# A nanobody against a cupin type-2 domain-containing protein

The target, a cupin type-2 domain-containing protein from Actinomycetes: MPTAHADNSSDPTAGVSRTELQRSPSPTPGFEIIQTRFEIPVGKESGRHSHPGPEVGYIVQGDVDMVFDDRPVQHLHSGDPFLIPPGVIHNARNVGTIRTLMLSTYVVPVDQPLVTMY

The starting nanobody (VHH): EVQLVESGGGLVQPGGSLRLSCAASGFSLGGNNTIGWVRRAPGKGEELVARIFIPNDYTYYADSVKGRFTISADISKNTAYLQMNSLRVEDTAVYYCARDADLGLRGSDDGIWGQGTLVTVSS

Predicted complex (target, then binder):
């Protein structure tokens, strides 16, 4: 059996990263606003996950299939906005030929993790 | 190499005070980072105690420590601090400094953590 012989191409999330850009209190008590840059290498994906608040996003560059457990895939391109409702499981897949860059803004409870993986 | 190194732990009586330090190297605390303090008490899980997003001085405190603990940073020394006042036996734990621990995808990106410093509150 080929094992993980240090070949990161077998890890579908290899090289994916989330970089914090801003963090601010929200006007709604108990919530905060987080803005991130999310990067997905060619042929890679975020993995199935959810957030405890809405994700309001924008594709800065690349082509992304937003795959959901409970709804049709959303095909996104550079310049496209997107919105992920709270608790909705999604997986962002880079289906293009260049690295995906996404700008995402979250409004989430201050006392919960931003990401739940499935 | 990015590192966080905690110091300042020790034995203190209830009602006492202690200041923990978290020295950062390999990156600037003045950048877009959230620095936090997480504690592990014996037989218990992790509790986020406090965090600060340094560029806009935005802090969060767990209800268990609010009013007693203060997180701060000195960018010129590249060091974050946790001032702990009115200490209680329940504050006994290993305290870890962490960068961006709440942003990663669990299992693939857990942030940057120091080694921990022990705080014991006991009469």

The site centred on a target strand carrying E20, L21, Q22 and R23, with E32 on another strand and V110 in a nearby loop. The binder's CDR1 hydrogen-bonded along the first strand, CDR2 gathered around target R23 and E32, and CDR3 lay by target R18, E20 and R23. Residues are numbered sequentially along each chain, not by an antibody scheme.

All structures and effects on binding described here were computed, and none was measured at the bench. Each variant was built on the best design so far, called the parent sequence, and compared with it.

## CDR3 between the strand and the loop

The first change was D100→G, and by the model's reckoning it gave a stronger binder than the parent sequence. The aspartate had sat close to target E20, one negative charge against another, whereas glycine only grazed target E20 and R23.

The pose shifted as well. Binder A101 came to rest on target E20 and made a backbone hydrogen bond to target R23. Binder D102 gave up its salt bridge with R23, left the like charge of target E32 and settled against target P113, while binder L103 lost its backbone hydrogen bond to target R18. Relief of repulsion, perhaps helped by glycine's flexibility, seems to have outweighed the lost bonds. G100 was carried forward.

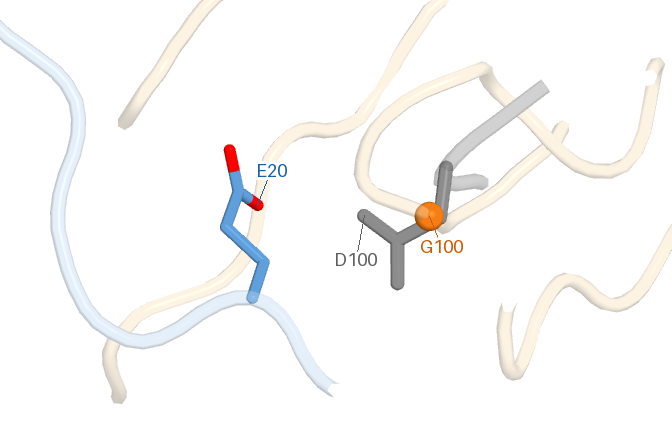
D100→G beside target E20, with the old side chain in gray, the new residue in orange and the target in blue. These views use one predicted model apiece and draw its polar contacts as dashes; the text goes by what most predictions agree on, which may be fewer bonds.

Engineered together into the parent sequence, I54→T, L105→S and D109→G were predicted to tighten binding. Position 54, in CDR2, had no lasting contact with the target before or after. In CDR3, the serine at 105 lay against target P113 where the leucine had found no steady partner, and position 109 lost a glancing contact with target R18. Nearby, binder R106 left P113, binder S108 met target V115, and binder D110 formed a salt bridge with R18. The gain may have come from this resettling of CDR3, though no single change can be credited. All three were kept.

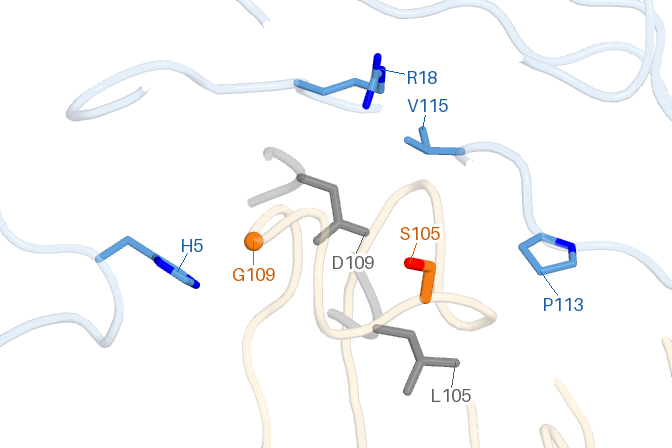
L105→S and D109→G, with target H5, R18, P113 and V115.

## CDR2 and CDR3 along the strand

Carrying F53→Q and D110→N, the nanobody was probably a far weaker binder than the parent sequence. The ring of binder F53 had lain across target E20, Q22 and R23, whose side chains offer a nonpolar surface beneath their polar tips, and binder D110 had paired with target R18. The variant removed both the ring and the charge, and it could not be placed on the target with confidence. Either loss might have been responsible, and neither change was kept.

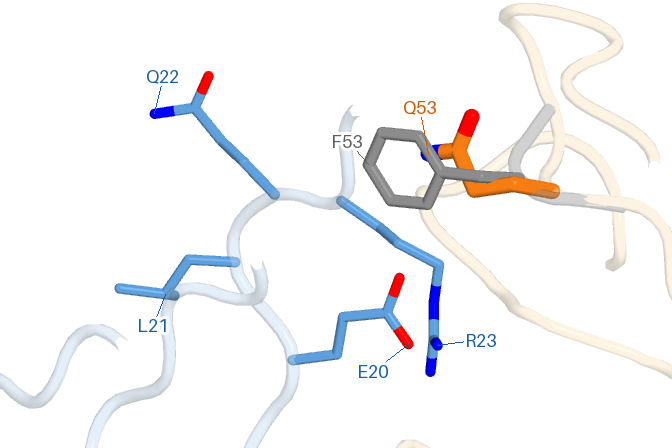
F53→Q, with target E20, L21, Q22 and R23.

## CDR3 from target R18 to M117

In the prediction, D102→I rendered the binder much less sticky toward the target. In the parent sequence, D102 rested on target P113 and L114 and hydrogen-bonded to the backbone of target L114 and V115. Isoleucine, whose side chain cannot form such bonds, held no steady contact. The pose moved, and although binder S105 reached target L114, binder S108 left V115 and the salt bridge from binder D110 to target R18 broke. Despite its hydrophobic side chains, this target loop apparently needed a polar partner for its backbone. D102 stayed.

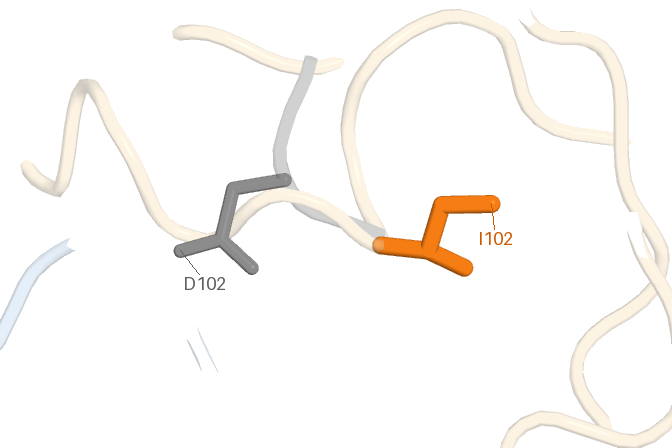
D102→I, with the old binder laid onto the new pose and no target residue near enough to draw.

The A101→P variant was, by the model's reckoning, about as good a binder as the parent sequence. Like alanine, proline sat against target R18 and E20 and made a backbone hydrogen bond to target R23. Binder D110 added a hydrogen bond to the backbone of R18. The compact ring evidently fitted, but with no clear gain the parent sequence stood.

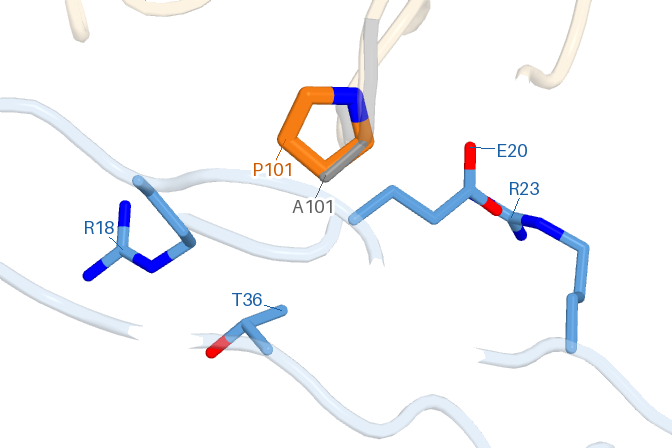
A101→P, with target R18, E20, R23 and T36.

Introduced into the same parent, G107→A was predicted to leave binding about where it was. Glycine had made no steady contact, while the new methyl group reached target M117. That is a reasonable nonpolar pairing, but it was perhaps too small to register, and the variant was not adopted.

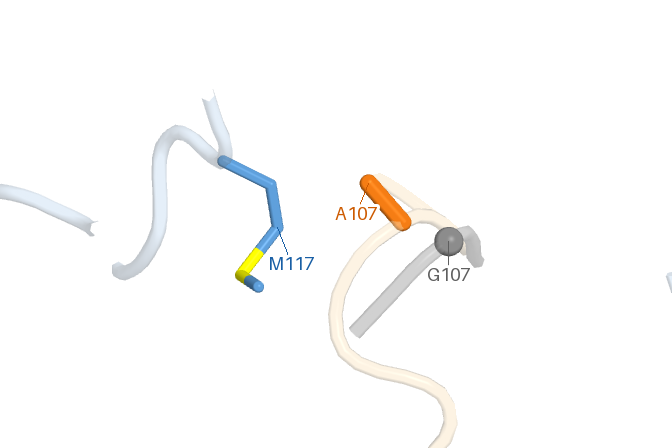
G107→A beside target M117.

## Around target E20, R23 and E32

With T34→Y and Y58→A, the nanobody was expected to bind far more weakly than the parent sequence. Binder T34, in CDR1, had hydrogen-bonded to target E20 and R23. Binder Y58, in CDR2, had covered target R23, S24, P25 and E32 and hydrogen-bonded to E32. No reliable pose emerged for the variant. Tyrosine may have crowded a snug polar site, or alanine may have left a broad surface uncovered. Both were discarded.

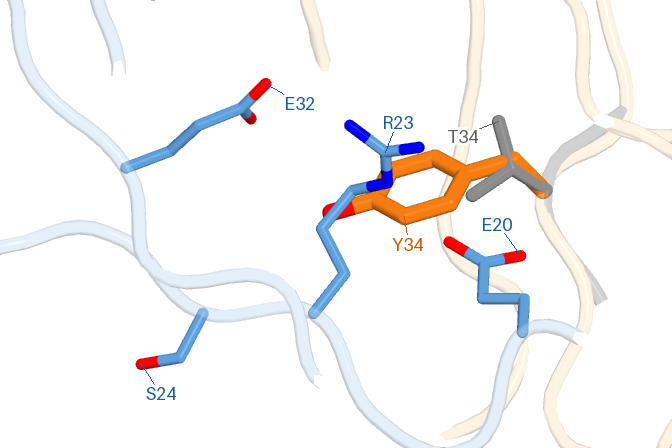
T34→Y laid onto the parent's pose, with target E20, R23, S24 and E32.

On its own, R51→L made the modelled binder much less sticky. This CDR2 arginine had lain close to the like charge of target R23, but it also formed a salt bridge with target E32 and a hydrogen bond to the backbone of target V110. Leucine could supply neither, and the model found no convincing placement. Those polar bonds were presumably worth more than the repulsion cost, and R51 was retained.

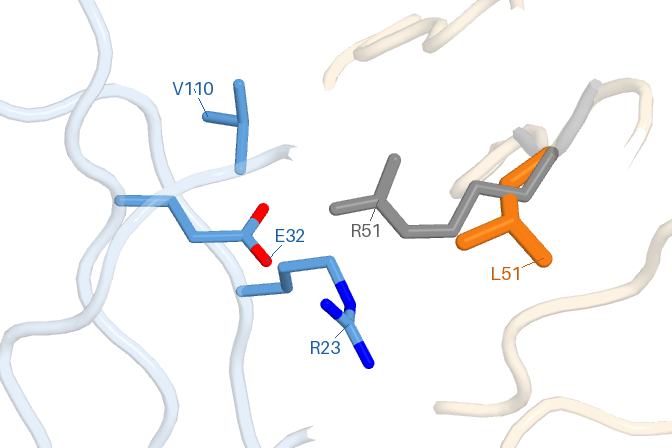
R51→L laid onto the parent's pose, with target R23, E32 and V110.

The variant with F53→E, G109→S and D110→Y was computed to be a far weaker binder than the parent sequence. Its pose was uncertain, so any explanation rests on the old contacts. Glutamate replaced the ring lying on the strand and would have put a negative charge near target E20, while tyrosine removed the charge that paired with target R18. Binder G109 had no steady contact to lose. The changes were dropped.

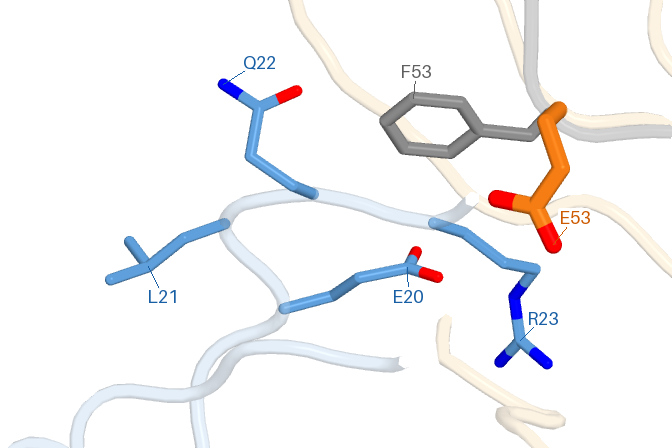
F53→E laid onto the parent's pose, with target E20, L21, Q22 and R23.

Built into the parent sequence, N32→V, Y58→E and A101→N loosened predicted binding greatly. Binder N32 had touched target L21 and hydrogen-bonded to its backbone, a bond valine's side chain cannot make. Glutamate at 58 would have faced target E32 with a like charge, and asparagine added bulk where binder A101 met target R18 and E20. Without a dependable pose these effects could not be separated, and none of the changes was kept.

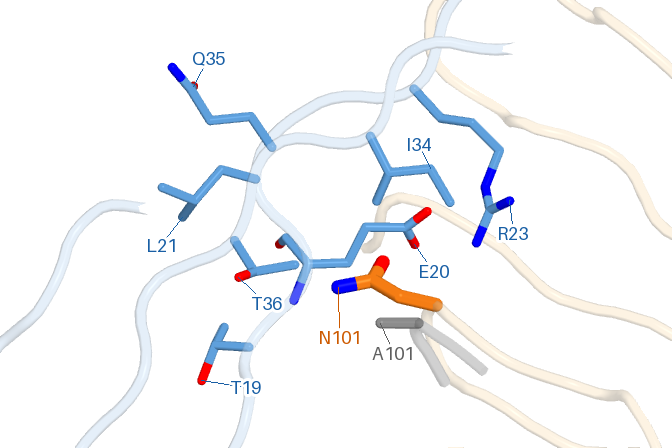
A101→N laid onto the parent's pose, with target residues including E20, L21, R23, I34 and T36.

Carrying F53→R and G109→D, the nanobody was probably a much weaker binder than its parent. Arginine might seem a partner for target E20, but the phenylalanine it replaced also lay on target R23, where a positive charge would be unwelcome. The aspartate returned to a position that had no steady contact as glycine. The model could not settle on a pose, and loss of the ring is a plausible but unproven cause. The variant was set aside.

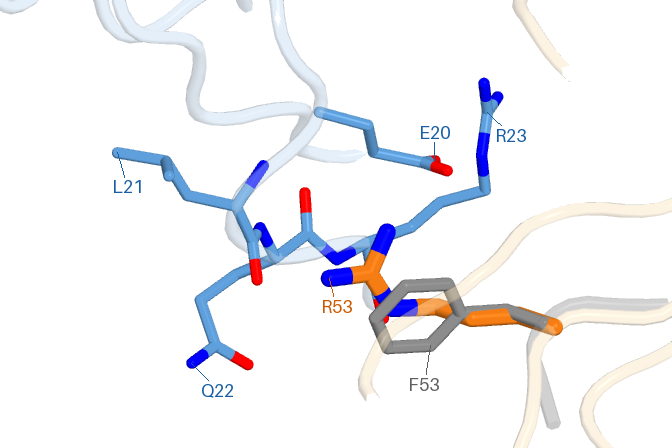
F53→R laid onto the parent's pose, with target E20, L21, Q22 and R23.

Together, T34→K, A101→K and G109→V left the binder far less sticky in the prediction. Binder T34 and A101 had both fitted against target E20 and R23, while G109 had no regular partner. Long, positive side chains may have been hard to accommodate beside R23, even with E20 close by, although there was no trustworthy pose to confirm it. The parent sequence was unchanged.

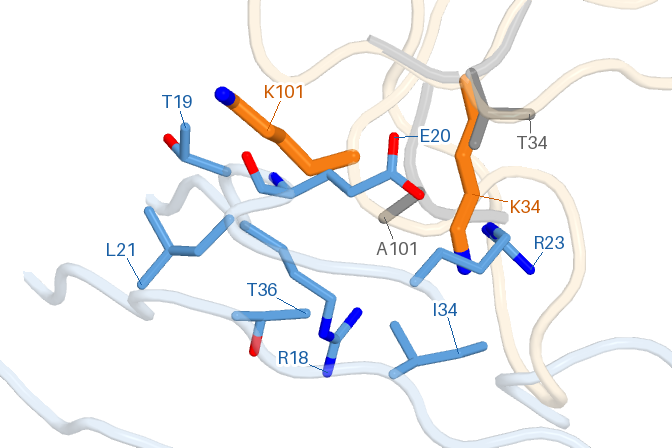
T34→K and A101→K laid onto the parent's pose, with target residues including R18, E20 and R23.

## The target's P113 loop and the adjoining strand

The G104→W variant, as the model judged it, bound about as well as the parent sequence. Glycine had only brushed target P113, whereas tryptophan spread over target D111, Q112 and P113 and hydrogen-bonded to the backbone of Q112. The contacts do not explain why this brought no gain. G104 stayed.

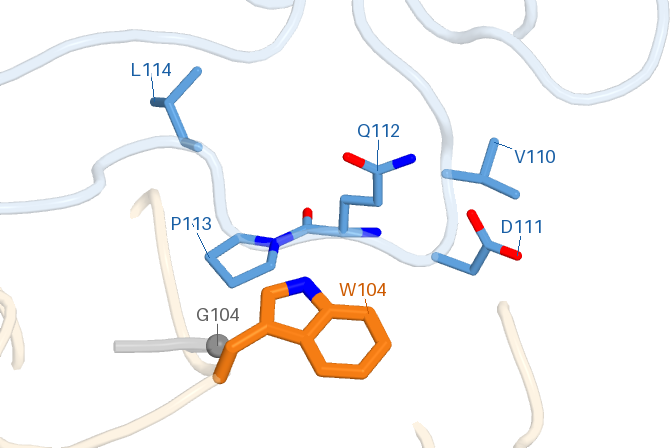
G104→W, with target V110, D111, Q112, P113 and L114.

Placed in the parent sequence, A101→H was predicted to loosen binding sharply. Histidine kept alanine's contacts with target R18, E20 and R23 and even added a hydrogen bond to the backbone of R18. Elsewhere, however, binder S108 came off target V115 and binder D110 lost its salt bridge with R18. Since compact proline had been tolerated here, the larger ring may have disturbed the seating of the rest of CDR3. It was not kept.

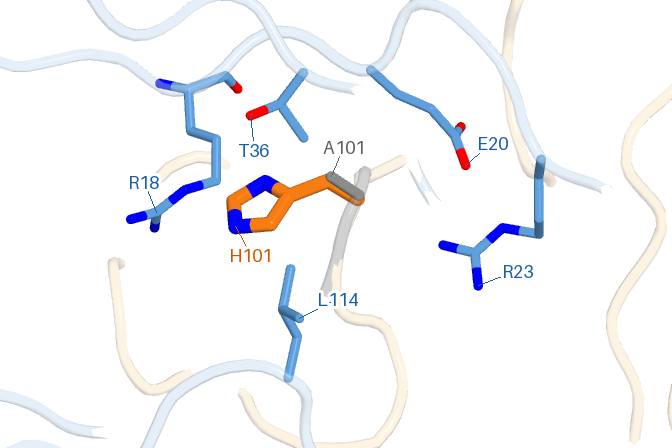
A101→H, with target R18, E20, R23, T36 and L114.

Bearing R51→Y and G104→Y, the nanobody was expected to be a far weaker binder than the parent sequence. Tyrosine could not replace the salt bridge from binder R51 to target E32, and position 104 had offered only a light touch on target P113. The variant had no well-defined pose and was dropped. Because 104 had accepted tryptophan, whereas losing R51 alone had been costly, the change at 51 was the likelier cause.

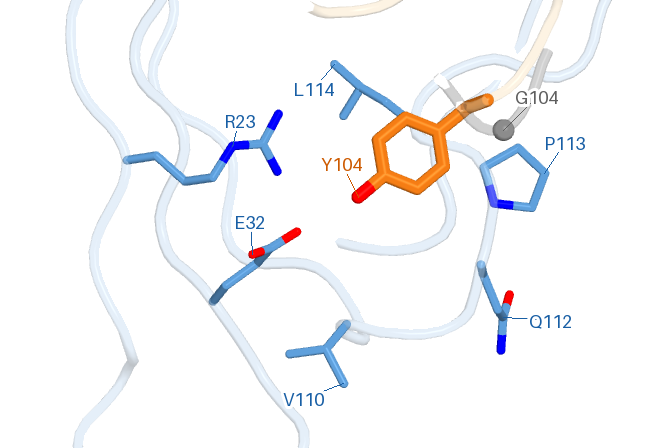
G104→Y laid onto the parent's pose, with target R23, E32, V110, Q112, P113 and L114.

The pair D102→I and G109→N rendered the modelled binder much less sticky. Isoleucine merely skimmed target L114, without the aspartate's hydrogen bonds to the backbone of that loop. Binder N109 gained a hydrogen bond to the backbone of target V16, but binder S108 again left target V115 and the salt bridge from binder D110 to target R18 again broke. This echoed D102→I alone, suggesting that the new bond could not compensate. Neither change went forward.

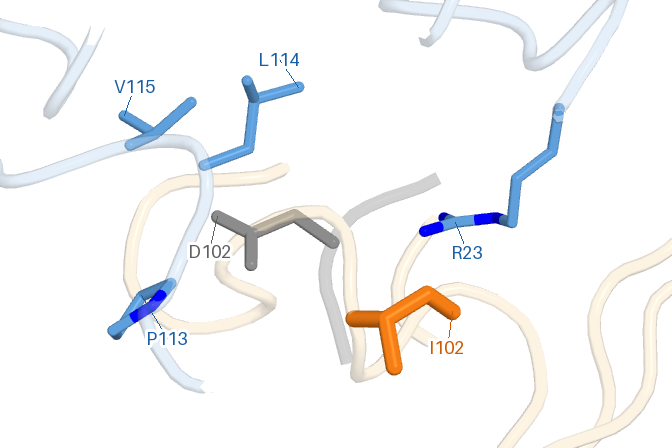
D102→I, with target R23, P113, L114 and V115.

Combining A101→P and G107→A gave, by the model's reckoning, a stronger binder than the parent sequence. Proline preserved alanine's contacts with target R18, E20 and R23, the new methyl at 107 reached target M117, and binder D110 gained a hydrogen bond to the backbone of R18. These were the contacts seen in the separate variants, neither of which had made a clear difference. Two small benefits may have added up, perhaps through a less flexible CDR3. Both changes were carried forward.

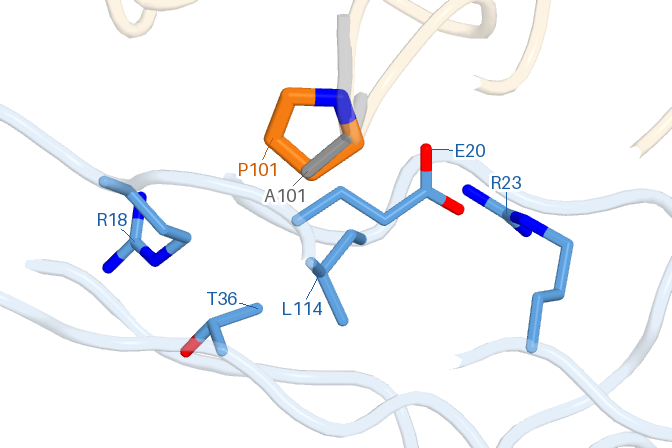
A101→P, with target R18, E20, R23, T36 and L114.

Engineered into this new parent, F53→L, D102→S and A107→G greatly loosened computed binding. Leucine kept a hydrophobic side chain at 53 but lacked the flat ring that had covered target E20, Q22 and R23. Serine was shorter than the aspartate that had bonded to the backbone of target L114 and V115, and glycine removed the methyl facing target M117. No secure pose was found, and the loss could not be assigned to one change. The variant was discarded.

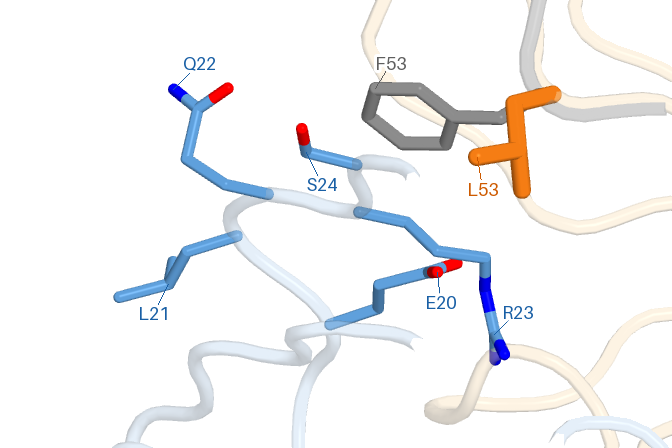
F53→L laid onto the parent's pose, with target E20, L21, Q22, R23 and S24.

## The whole interface

The best design carried I54→T, D100→G, A101→P, L105→S, G107→A and D109→G. It was predicted to bind far better than the starting nanobody, with a confidently modelled interface.

Its sequence: EVQLVESGGGLVQPGGSLRLSCAASGFSLGGNNTIGWVRRAPGKGEELVARIFTPNDYTYYADSVKGRFTISADISKNTAYLQMNSLRVEDTAVYYCARGPDLGSRASGDGIWGQGTLVTVSS

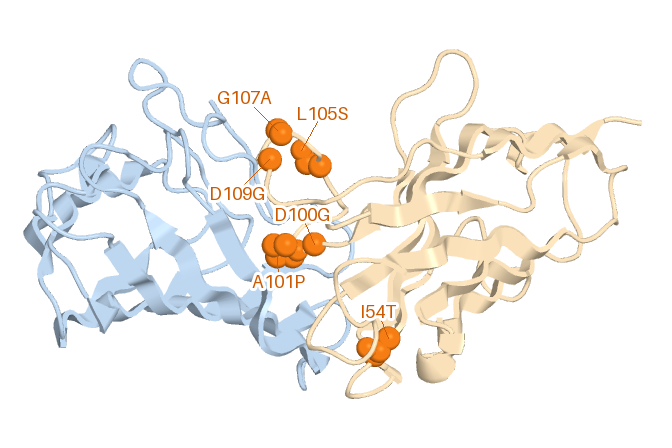
The final complex, with the target in pale blue, the binder in pale orange and the side chains that differ from the start as orange spheres.

Along the target strand, the predictions favored small polar side chains in CDR1 and aromatic rings in CDR2. Binder N32 and N56 bonded to the backbone of target L21 and R23 respectively, binder T34 bonded to target E20 and R23, and binder F53 and Y58 covered the surface around R23. Binder R51 supplied a positive partner for target E32, and binder Y60 rested on target V110 and D111. Of these positions only 51 was changed alone, and 56 and 60 were never varied.

In CDR3, the predictions favored glycine over aspartate at 100, a compact residue at 101, and aspartate at 102 for the backbone of target L114 and V115. Small side chains at binder 105, 107 and 108 met target P113, M117 and V115 respectively, with P101 and A107 helping as a pair. Binder D110 provided a negative partner for target R18.

The predictions argued against an acid beside target E20, bulk at binder 34 or 101, loss of the CDR2 rings, and hydrophobic replacements for binder R51 or D102. They also gave little reason to add contacts for their own sake, particularly when the rest of CDR3 lost its hold on target R18 and V115.